# Substitutions in a minibinder against a STAS/SEC14 domain-containing protein

The target was a STAS/SEC14 domain-containing protein.

Target sequence: MISISHENDYIQTAVFGEFTLQDYREFEQAVLYQSEFHGPVALLFDLHEMLSYTLDMALEEIKFVRAHGKIFQRVAVVSSDQWVTWSAWISRLFTDAEIGMFTDADDAKTWLAQESAPDGSN

Starting binder sequence: SAREERILRELEPLFKEAAEKKGDEFERIYLVPRNMADPNDERERYILRGLEAGYAYLLKLRRERGQ

The predicted pose of the binder on its target:
């Protein structure tokens, strides 16, 4: 199951339990939509509550990133799973996006906000 | 399993492409999983096998360039 929230400056996503191929297709559509109307995407990808992740998900993620490598600007990945962290490193082979890895969602949000919070605004 | 072997066969050309396009970065990423991956985890083993195929291809390309 995936939760997707379209924020003004980034997409906030969280995966709970099993991350299915159908969930991944929903994620793909949300990212493509955001990119069409707001330009390159900043993403919070919270995988901390994900219980299962399969080879077919890894394959589909690589395919998507390879096909759409310019649509991401910054991606914050949240997980304490060593294999998930390593998979994010593999994705760097297929995109020029800045990828940050975190074990805490609040640290990830802080990192995303630092570049989108210019000094002296309002 | 047969399903996972099919996925590996799809992963290998993607990793070989990456090794050709970003060889030095590929090598650095490959070296990290050797120390972080659990070789007894079946899923990680399949990903590692795919990366090994990409690395072998990278070494082949480097030998050809050195001629």
């Amino acid at each position: 199951m995936i939760s997707i929230s379209h924020e003004n400056d980034y997409i906030q996503t969280a995966v709970f339990g099993e991350f299915t191929l159908q969930d991944y297709r929903e994620f793909e559509q949300a990212v493509l939509y955001q990119s069409e109307f707001h330009g390159p995407v900043a993403l919070l990808f919270d995988l901390h509550e994900m219980l299962s992740y399969t080879l077919d998900m890894a394959l589909e993620e690589i395919k998507f990133v390879r096909a759409h490598g310019k649509i991401f600007q910054r991606v914050a990945v949240v997980s304490s799973d060593q294999w998930v962290t390593w998979s994010a490193w593999i994705s760097r082979l297929f995109t020029d996006a800045e990828i940050g890895m975190f074990t805490d969602a609040d640290d990830a949000k802080t990192w995303l906000a630092q570049e989108s919070a210019p000094d002296g605004s309002n | 399993s047969a399903r996972e072997e099919r996925i590996l066969r799809e992963l290998e050309p993607l990793f070989k492409e990456a090794a050709e396009k970003k060889g030095d970065e590929f090598e650095r990423i490959y070296l990290v999983p050797r120390n972080m991956a659990d070789p007894n985890d079946e899923r990680e083993r399949y990903i590692l096998r795919g990366l090994e195929a990409g690395y072998a291809y990278l070494l082949k390309l480097r030998r050809e360039r050195g001629q």

All structures and binding effects described here were predicted by computation, and none was measured in a laboratory.

## I to H at position 47

The first step, I to H at position 47 in the binder's third helix, gave a far poorer predicted binder than the starting sequence. I47 had rested against target L55, W83 and W86. Histidine kept the tryptophans but lost L55, and binder R43 lost its hydrogen bond to the backbone of target Y53. A polar ring probably suited this hydrophobic patch badly.

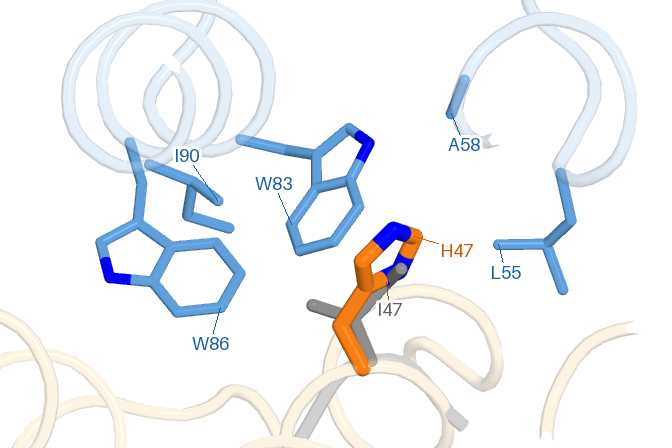
I to H at position 47, with the old side chain in gray, the new one in orange and target residues including L55, W83 and W86 in blue. Here and below, any dashes link polar atoms that lie close in one sampled model; some don't hold up in repeat predictions, and the text doesn't count them.

## L to F at position 14

Changing L to F at position 14, in the first helix, was predicted to diminish binding. The ring retained leucine's contacts with target I62, R66 and F94 and added L59 and K63. However, binder E10 lost its salt bridge to target K63, and binder F15 left target I90, suggesting that the extra bulk displaced useful neighbors.

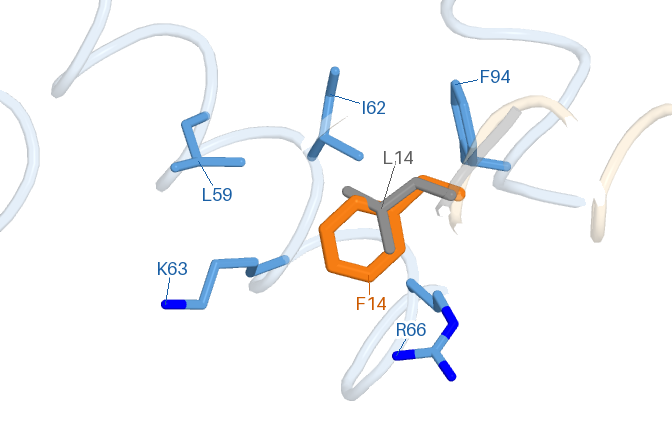
L to F at position 14, with target L59, I62, K63, R66 and F94.

## L to I at position 51

With L to I at position 51, in the third helix, the design was predicted to bind worse. Isoleucine still touched target W86 and also reached I90, but binder F15 lost target I62 and binder I47 lost target W86. Branching closer to the backbone may have unsettled the surrounding packing.

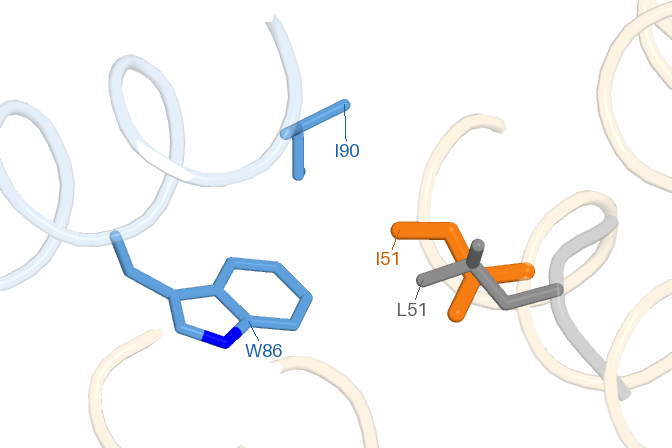
L to I at position 51, beside target W86 and I90.

## I to R at position 7, A to M at position 18 and P to M at position 33

This step combined I to R at position 7, A to M at position 18 and P to M at position 33, and was far inferior by the score. Binder I7 had lain against target L55, D56 and L59, binder A18 against target L93 and F94, and binder P33 against target W86. The variant could not be placed reliably on the target, and no single substitution could be blamed.

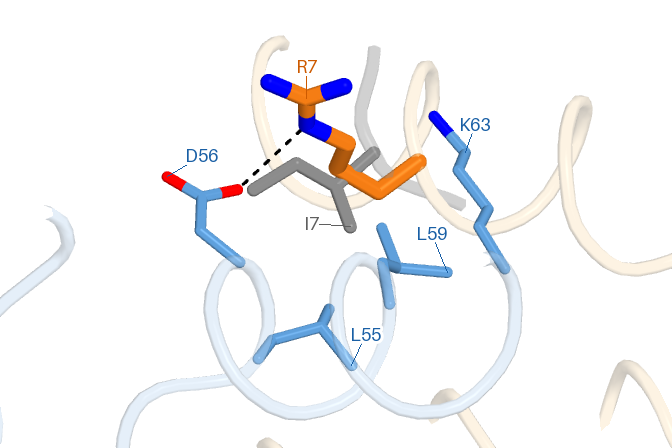
I to R at position 7, with target L55, D56, L59 and K63.

## K to W at position 22

Substituting K to W at position 22, in the first helix, produced a poorer predicted binder. Lysine had formed a salt bridge with target D96 and a hydrogen bond to the backbone of target R92. Tryptophan gave up both, while staying against target L93 and bonding to its backbone. Binder A18 also lost that leucine. The ring apparently could not make up for the missing charge pair.

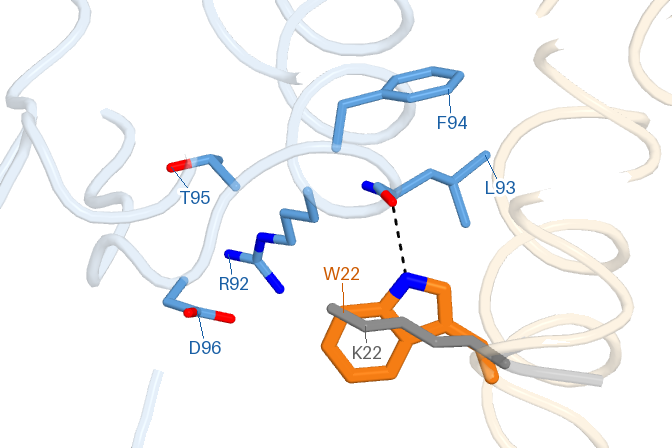
K to W at position 22, near target R92, L93 and D96.

## E to W at position 25

In the second helix, E to W at position 25 was predicted to diminish binding sharply. Glutamate had leaned on target L93. No dependable arrangement of the complex emerged with tryptophan, so crowding by the large ring was only a possible explanation.

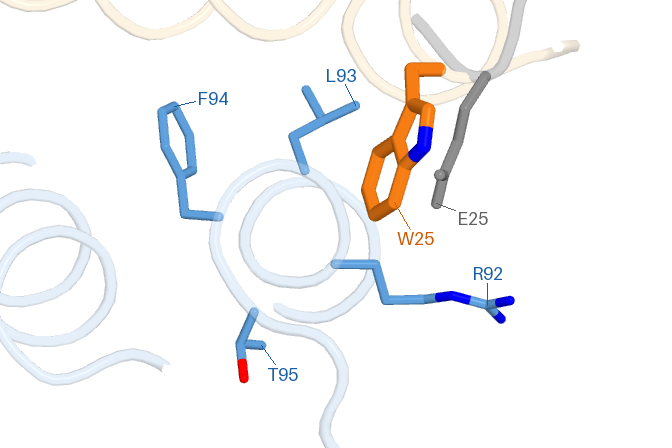
E to W at position 25, overlaid on the earlier design's pose, with target R92, L93, F94 and T95.

## A to W at position 18

The variant with A to W at position 18 was predicted to bind far worse. This small first-helix residue had sat against target L93 and F94. The variant's placement was uncertain, but a site filled by a methyl group plausibly had no room for tryptophan.

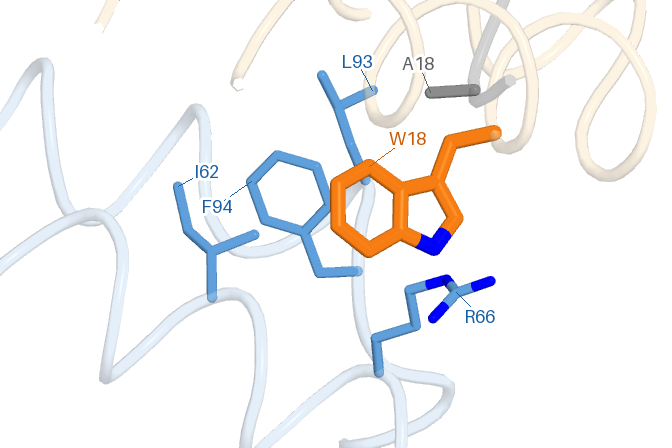
A to W at position 18, with target I62, R66, L93 and F94.

## E to N at position 17

E to N at position 17, in the first helix, was inferior by the score. A salt bridge with target R66 became a hydrogen bond. Binder F15 shifted from target I62 to L93, and binder I29 gained contacts with target W89 and R92. Either the lost charge or the repacking could have contributed, and the contacts did not distinguish them.

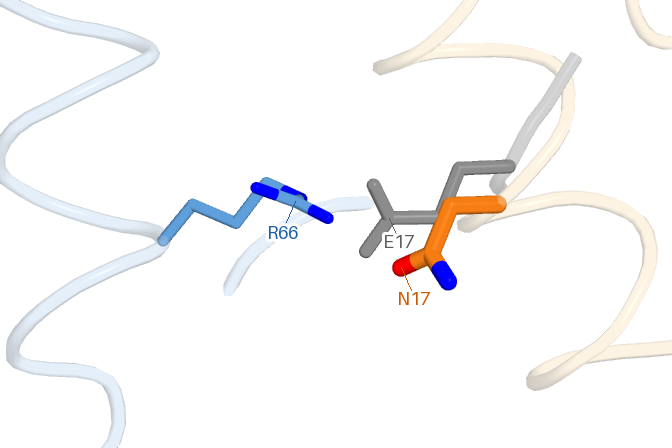
E to N at position 17, beside target R66.

## K to D at position 22, F to L at position 26 and R to F at position 43

Together, K to D at position 22, F to L at position 26 and R to F at position 43 made a much poorer predicted binder. The modelled complex was too uncertain to read. The substitutions removed the lysine paired with target D96, the ring against target L93 and the arginine bonded to the backbone of target Y53. Aspartate might also have repelled D96, but the effects could not be separated.

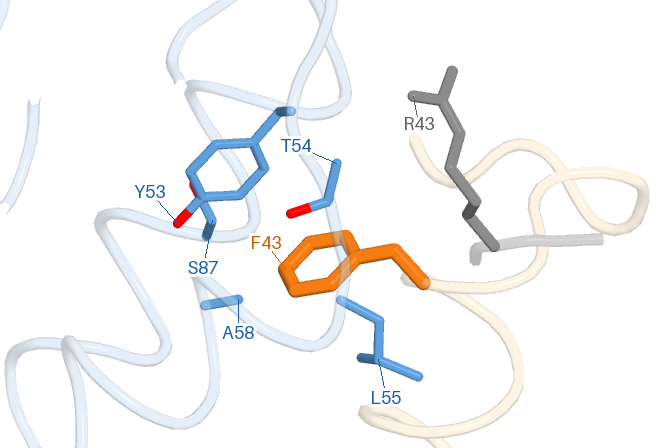
R to F at position 43, near target Y53, T54 and L55.

## E to I at position 44

Predicted binding was about the same after E to I at position 44, in the third helix. The side chain's contact moved from target W83 to W86. Binder R43 took up target W83 as binder I47 left it, and some packing against target I62 and Q82 disappeared. Gains and losses seemed to cancel, and the starting design remained the parent sequence.

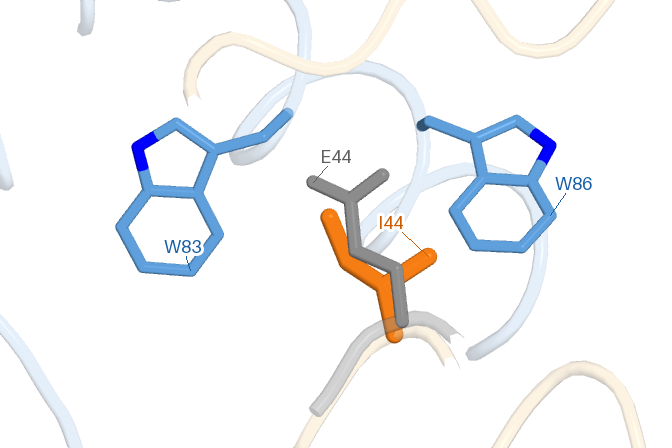
E to I at position 44, with target W83 and W86.

## F to R at position 26

F to R at position 26, in the second helix, was far inferior to the parent sequence by the score. Phenylalanine had packed against target L93, whereas the arginine variant had no trustworthy placement. A charged group was probably a poor partner for that leucine.

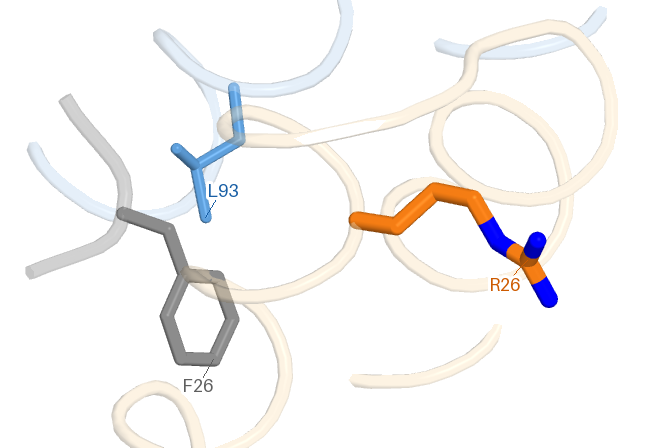
F to R at position 26, overlaid on the earlier design's pose, beside target L93.

## E to D at position 17, I to V at position 47 and L to K at position 51

Combining E to D at position 17, I to V at position 47 and L to K at position 51 was predicted to diminish binding greatly. Binder D17 preserved the salt bridge with target R66. V47 lost target L55 and W86, keeping W83 and gaining I90, while binder K51 met I90 in place of W86. Binder K21 also came near the like-charged target R66. Reduced hydrophobic cover and badly placed charge were plausible causes, though neither was isolated.

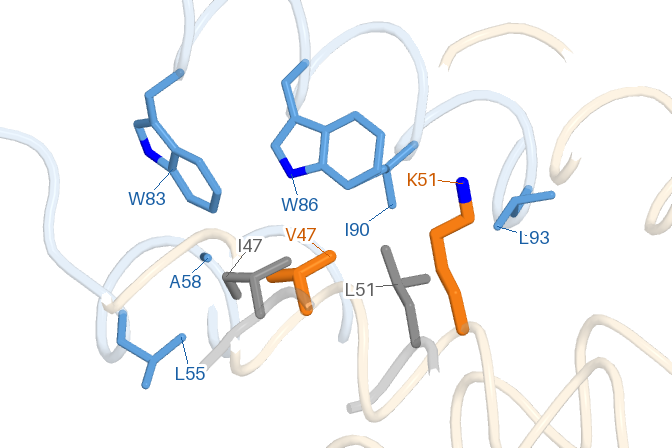
I to V at position 47 and L to K at position 51, with target L55, W83, W86 and I90.

## E to V at position 25

E to V at position 25 left the score essentially unchanged. Valine only grazed target L93, where glutamate had packed, and binder M36 gained contact with target W86. The glutamate therefore seemed to contribute little, even though tryptophan had been poorly tolerated here. The parent sequence was kept.

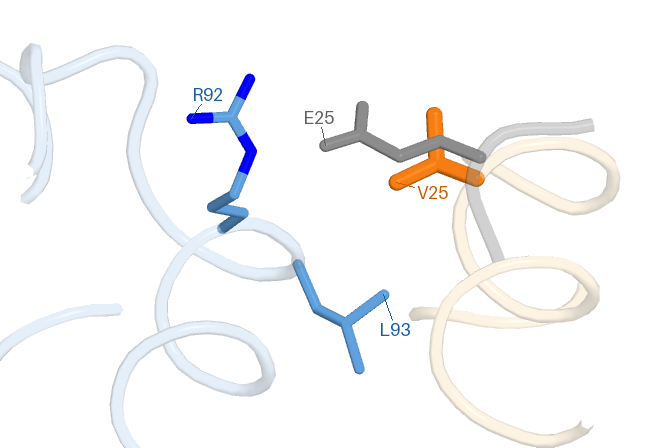
E to V at position 25, near target R92 and L93.

## I to M at position 47

The step from I to M at position 47 gave a far better predicted binder. Isoleucine had touched target L55, W83 and W86, whereas methionine kept W86 and reached I62. Binder F15 moved from target I62 to L93, binder I29 gained target R92, and the backbone of binder P33 formed a hydrogen bond to target W86, although binder M36 and L51 lost some packing.

The longer, flexible, nonpolar chain probably fitted this hydrophobic surface more closely than branched isoleucine or polar histidine. This variant became the parent sequence.

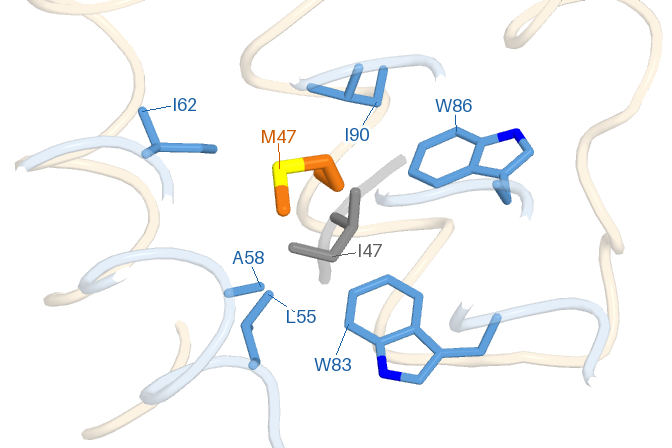
I to M at position 47, with target L55, I62, W83, W86 and I90.

## E to L at position 4

E to L at position 4, in the first helix, was predicted to boost binding. Both residues touched target L55, but leucine presumably offered it a more compatible, nonpolar surface. Binder M47 gained target L55 and W83, and binder R43 gained target T54. Meanwhile, binder P33 lost target I90 and its hydrogen bond to W86, and binder E44 stopped packing against target Q82. L4 was carried forward with M47.

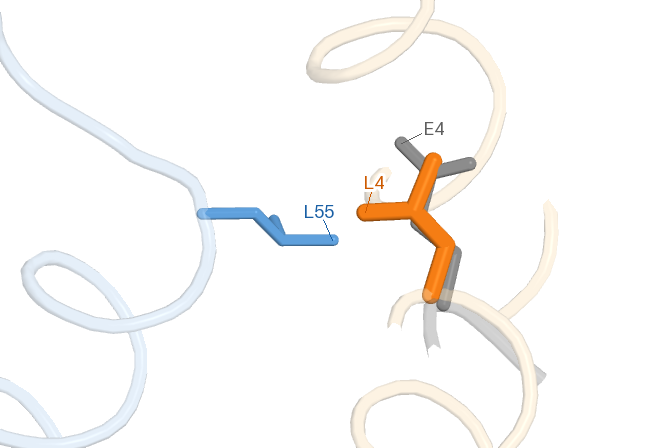
E to L at position 4, beside target L55.

## E to S at position 17, N to A at position 35 and M to Q at position 36

A step combining E to S at position 17, N to A at position 35 and M to Q at position 36 was superior by the score. Serine gave up the salt bridge and scarcely reached target R66. Position 35 had no stable target contact before or after. In the second helix, binder Q36 kept the backbone hydrogen bond to target Q82, packed against Q82 and W86, and added a hydrogen bond to W86.

Those contacts may have outweighed the lost charge pair, but none of these substitutions was tested alone. All three entered the parent sequence.

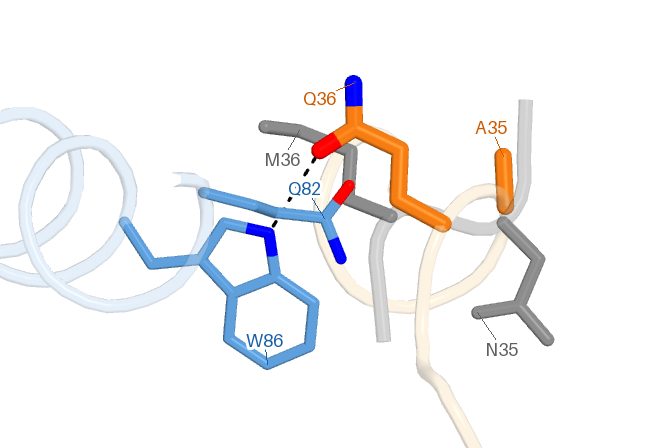
M to Q at position 36 and N to A at position 35, with target Q82 and W86.

## Q to I at position 36

With Q to I at position 36, the design was predicted to bind much worse than the parent sequence. Glutamine had engaged target Q82 and W86, and its replacement left no reliable model of the complex. Isoleucine lacked a hydrogen-bonding side chain, but so had the earlier methionine, so its branched shape may also have mattered.

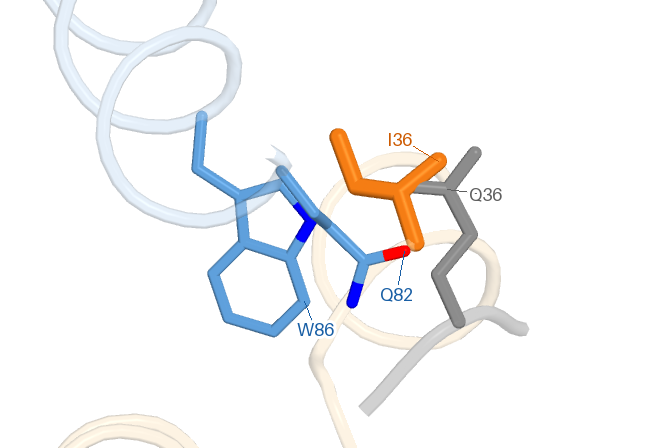
Q to I at position 36, overlaid on the earlier design's pose, with target Q82 and W86.

## M to Q at position 47

M to Q at position 47 yielded a far poorer predicted binder. In the parent sequence, methionine had contacted target L55, I62, W83 and I90, while the variant could not be positioned with any certainty. Because glutamine had similar reach, its polarity was the likely problem, consistent with the histidine result.

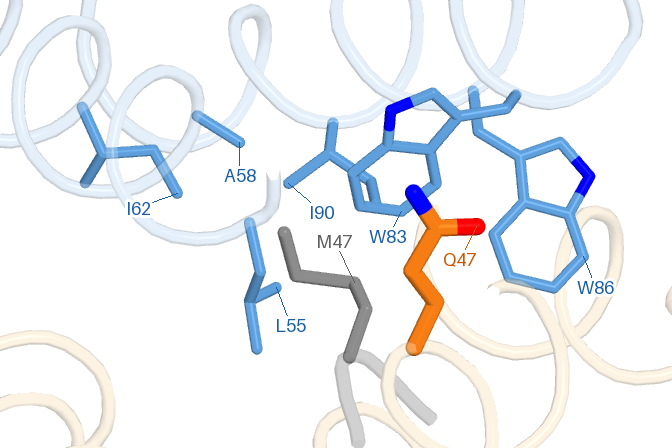
M to Q at position 47, overlaid on the earlier design's pose, with target L55, I62, W83 and I90.

## A to V at position 18

A to V at position 18 was predicted to diminish binding. Valine touched target L93 and F94 just as alanine had, but binder K22 exchanged its packing against L93 for a hydrogen bond to that residue's backbone. Alongside the larger penalty for tryptophan, this suggested a site with little spare room.

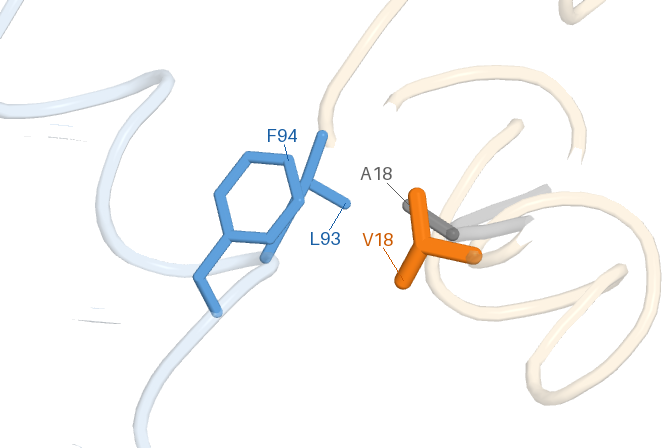
A to V at position 18, beside target L93 and F94.

## The resulting design and the target's preferences

The best design in the series carried E to L at position 4, E to S at position 17, N to A at position 35, M to Q at position 36 and I to M at position 47. It was a far better predicted binder than the starting sequence, and its interface was modelled with confidence.

Final binder sequence: SARLERILRELEPLFKSAAEKKGDEFERIYLVPRAQADPNDERERYMLRGLEAGYAYLLKLRRERGQ

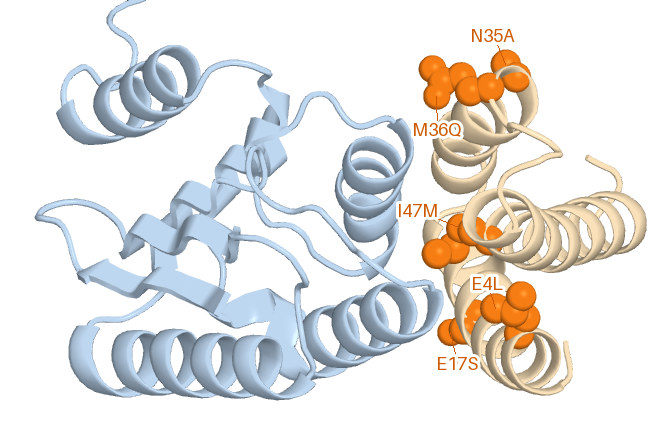
The final complex, with the target in pale blue, the binder in pale orange and the side chains that differ from the start as orange spheres.

The predictions favored well-fitted nonpolar side chains across the target's hydrophobic helices. The clearest preference was for methionine at binder position 47, against target L55, I62, W83 and I90. Leucine was favored at binder positions 4, 14 and 51, facing target L55, F94 and I90 respectively. Target L93 was best served by a small alanine at binder position 18 and phenylalanine at 26.

Around that core, the predictions favored lysine at binder position 22, paired with target D96, and glutamine over isoleucine at 36, beside target Q82 and W86. The final model also retained salt bridges from binder R3 and E10 to target D56 and K63, and the bond from binder R43 to the backbone of target Y53, although none of these binder residues was varied alone. The salt bridge to target R66 was dispensable in one combination, and binder positions 25 and 44 tolerated valine and isoleucine respectively.

On the binder, the predictions argued against polar residues at 47, positive charge at 26, added bulk at 14 or 18, tryptophan at 22 or 25, and isoleucine at 36 or 51. A side chain that touched more of the target was not necessarily favored, so its effect on neighboring contacts also needed checking.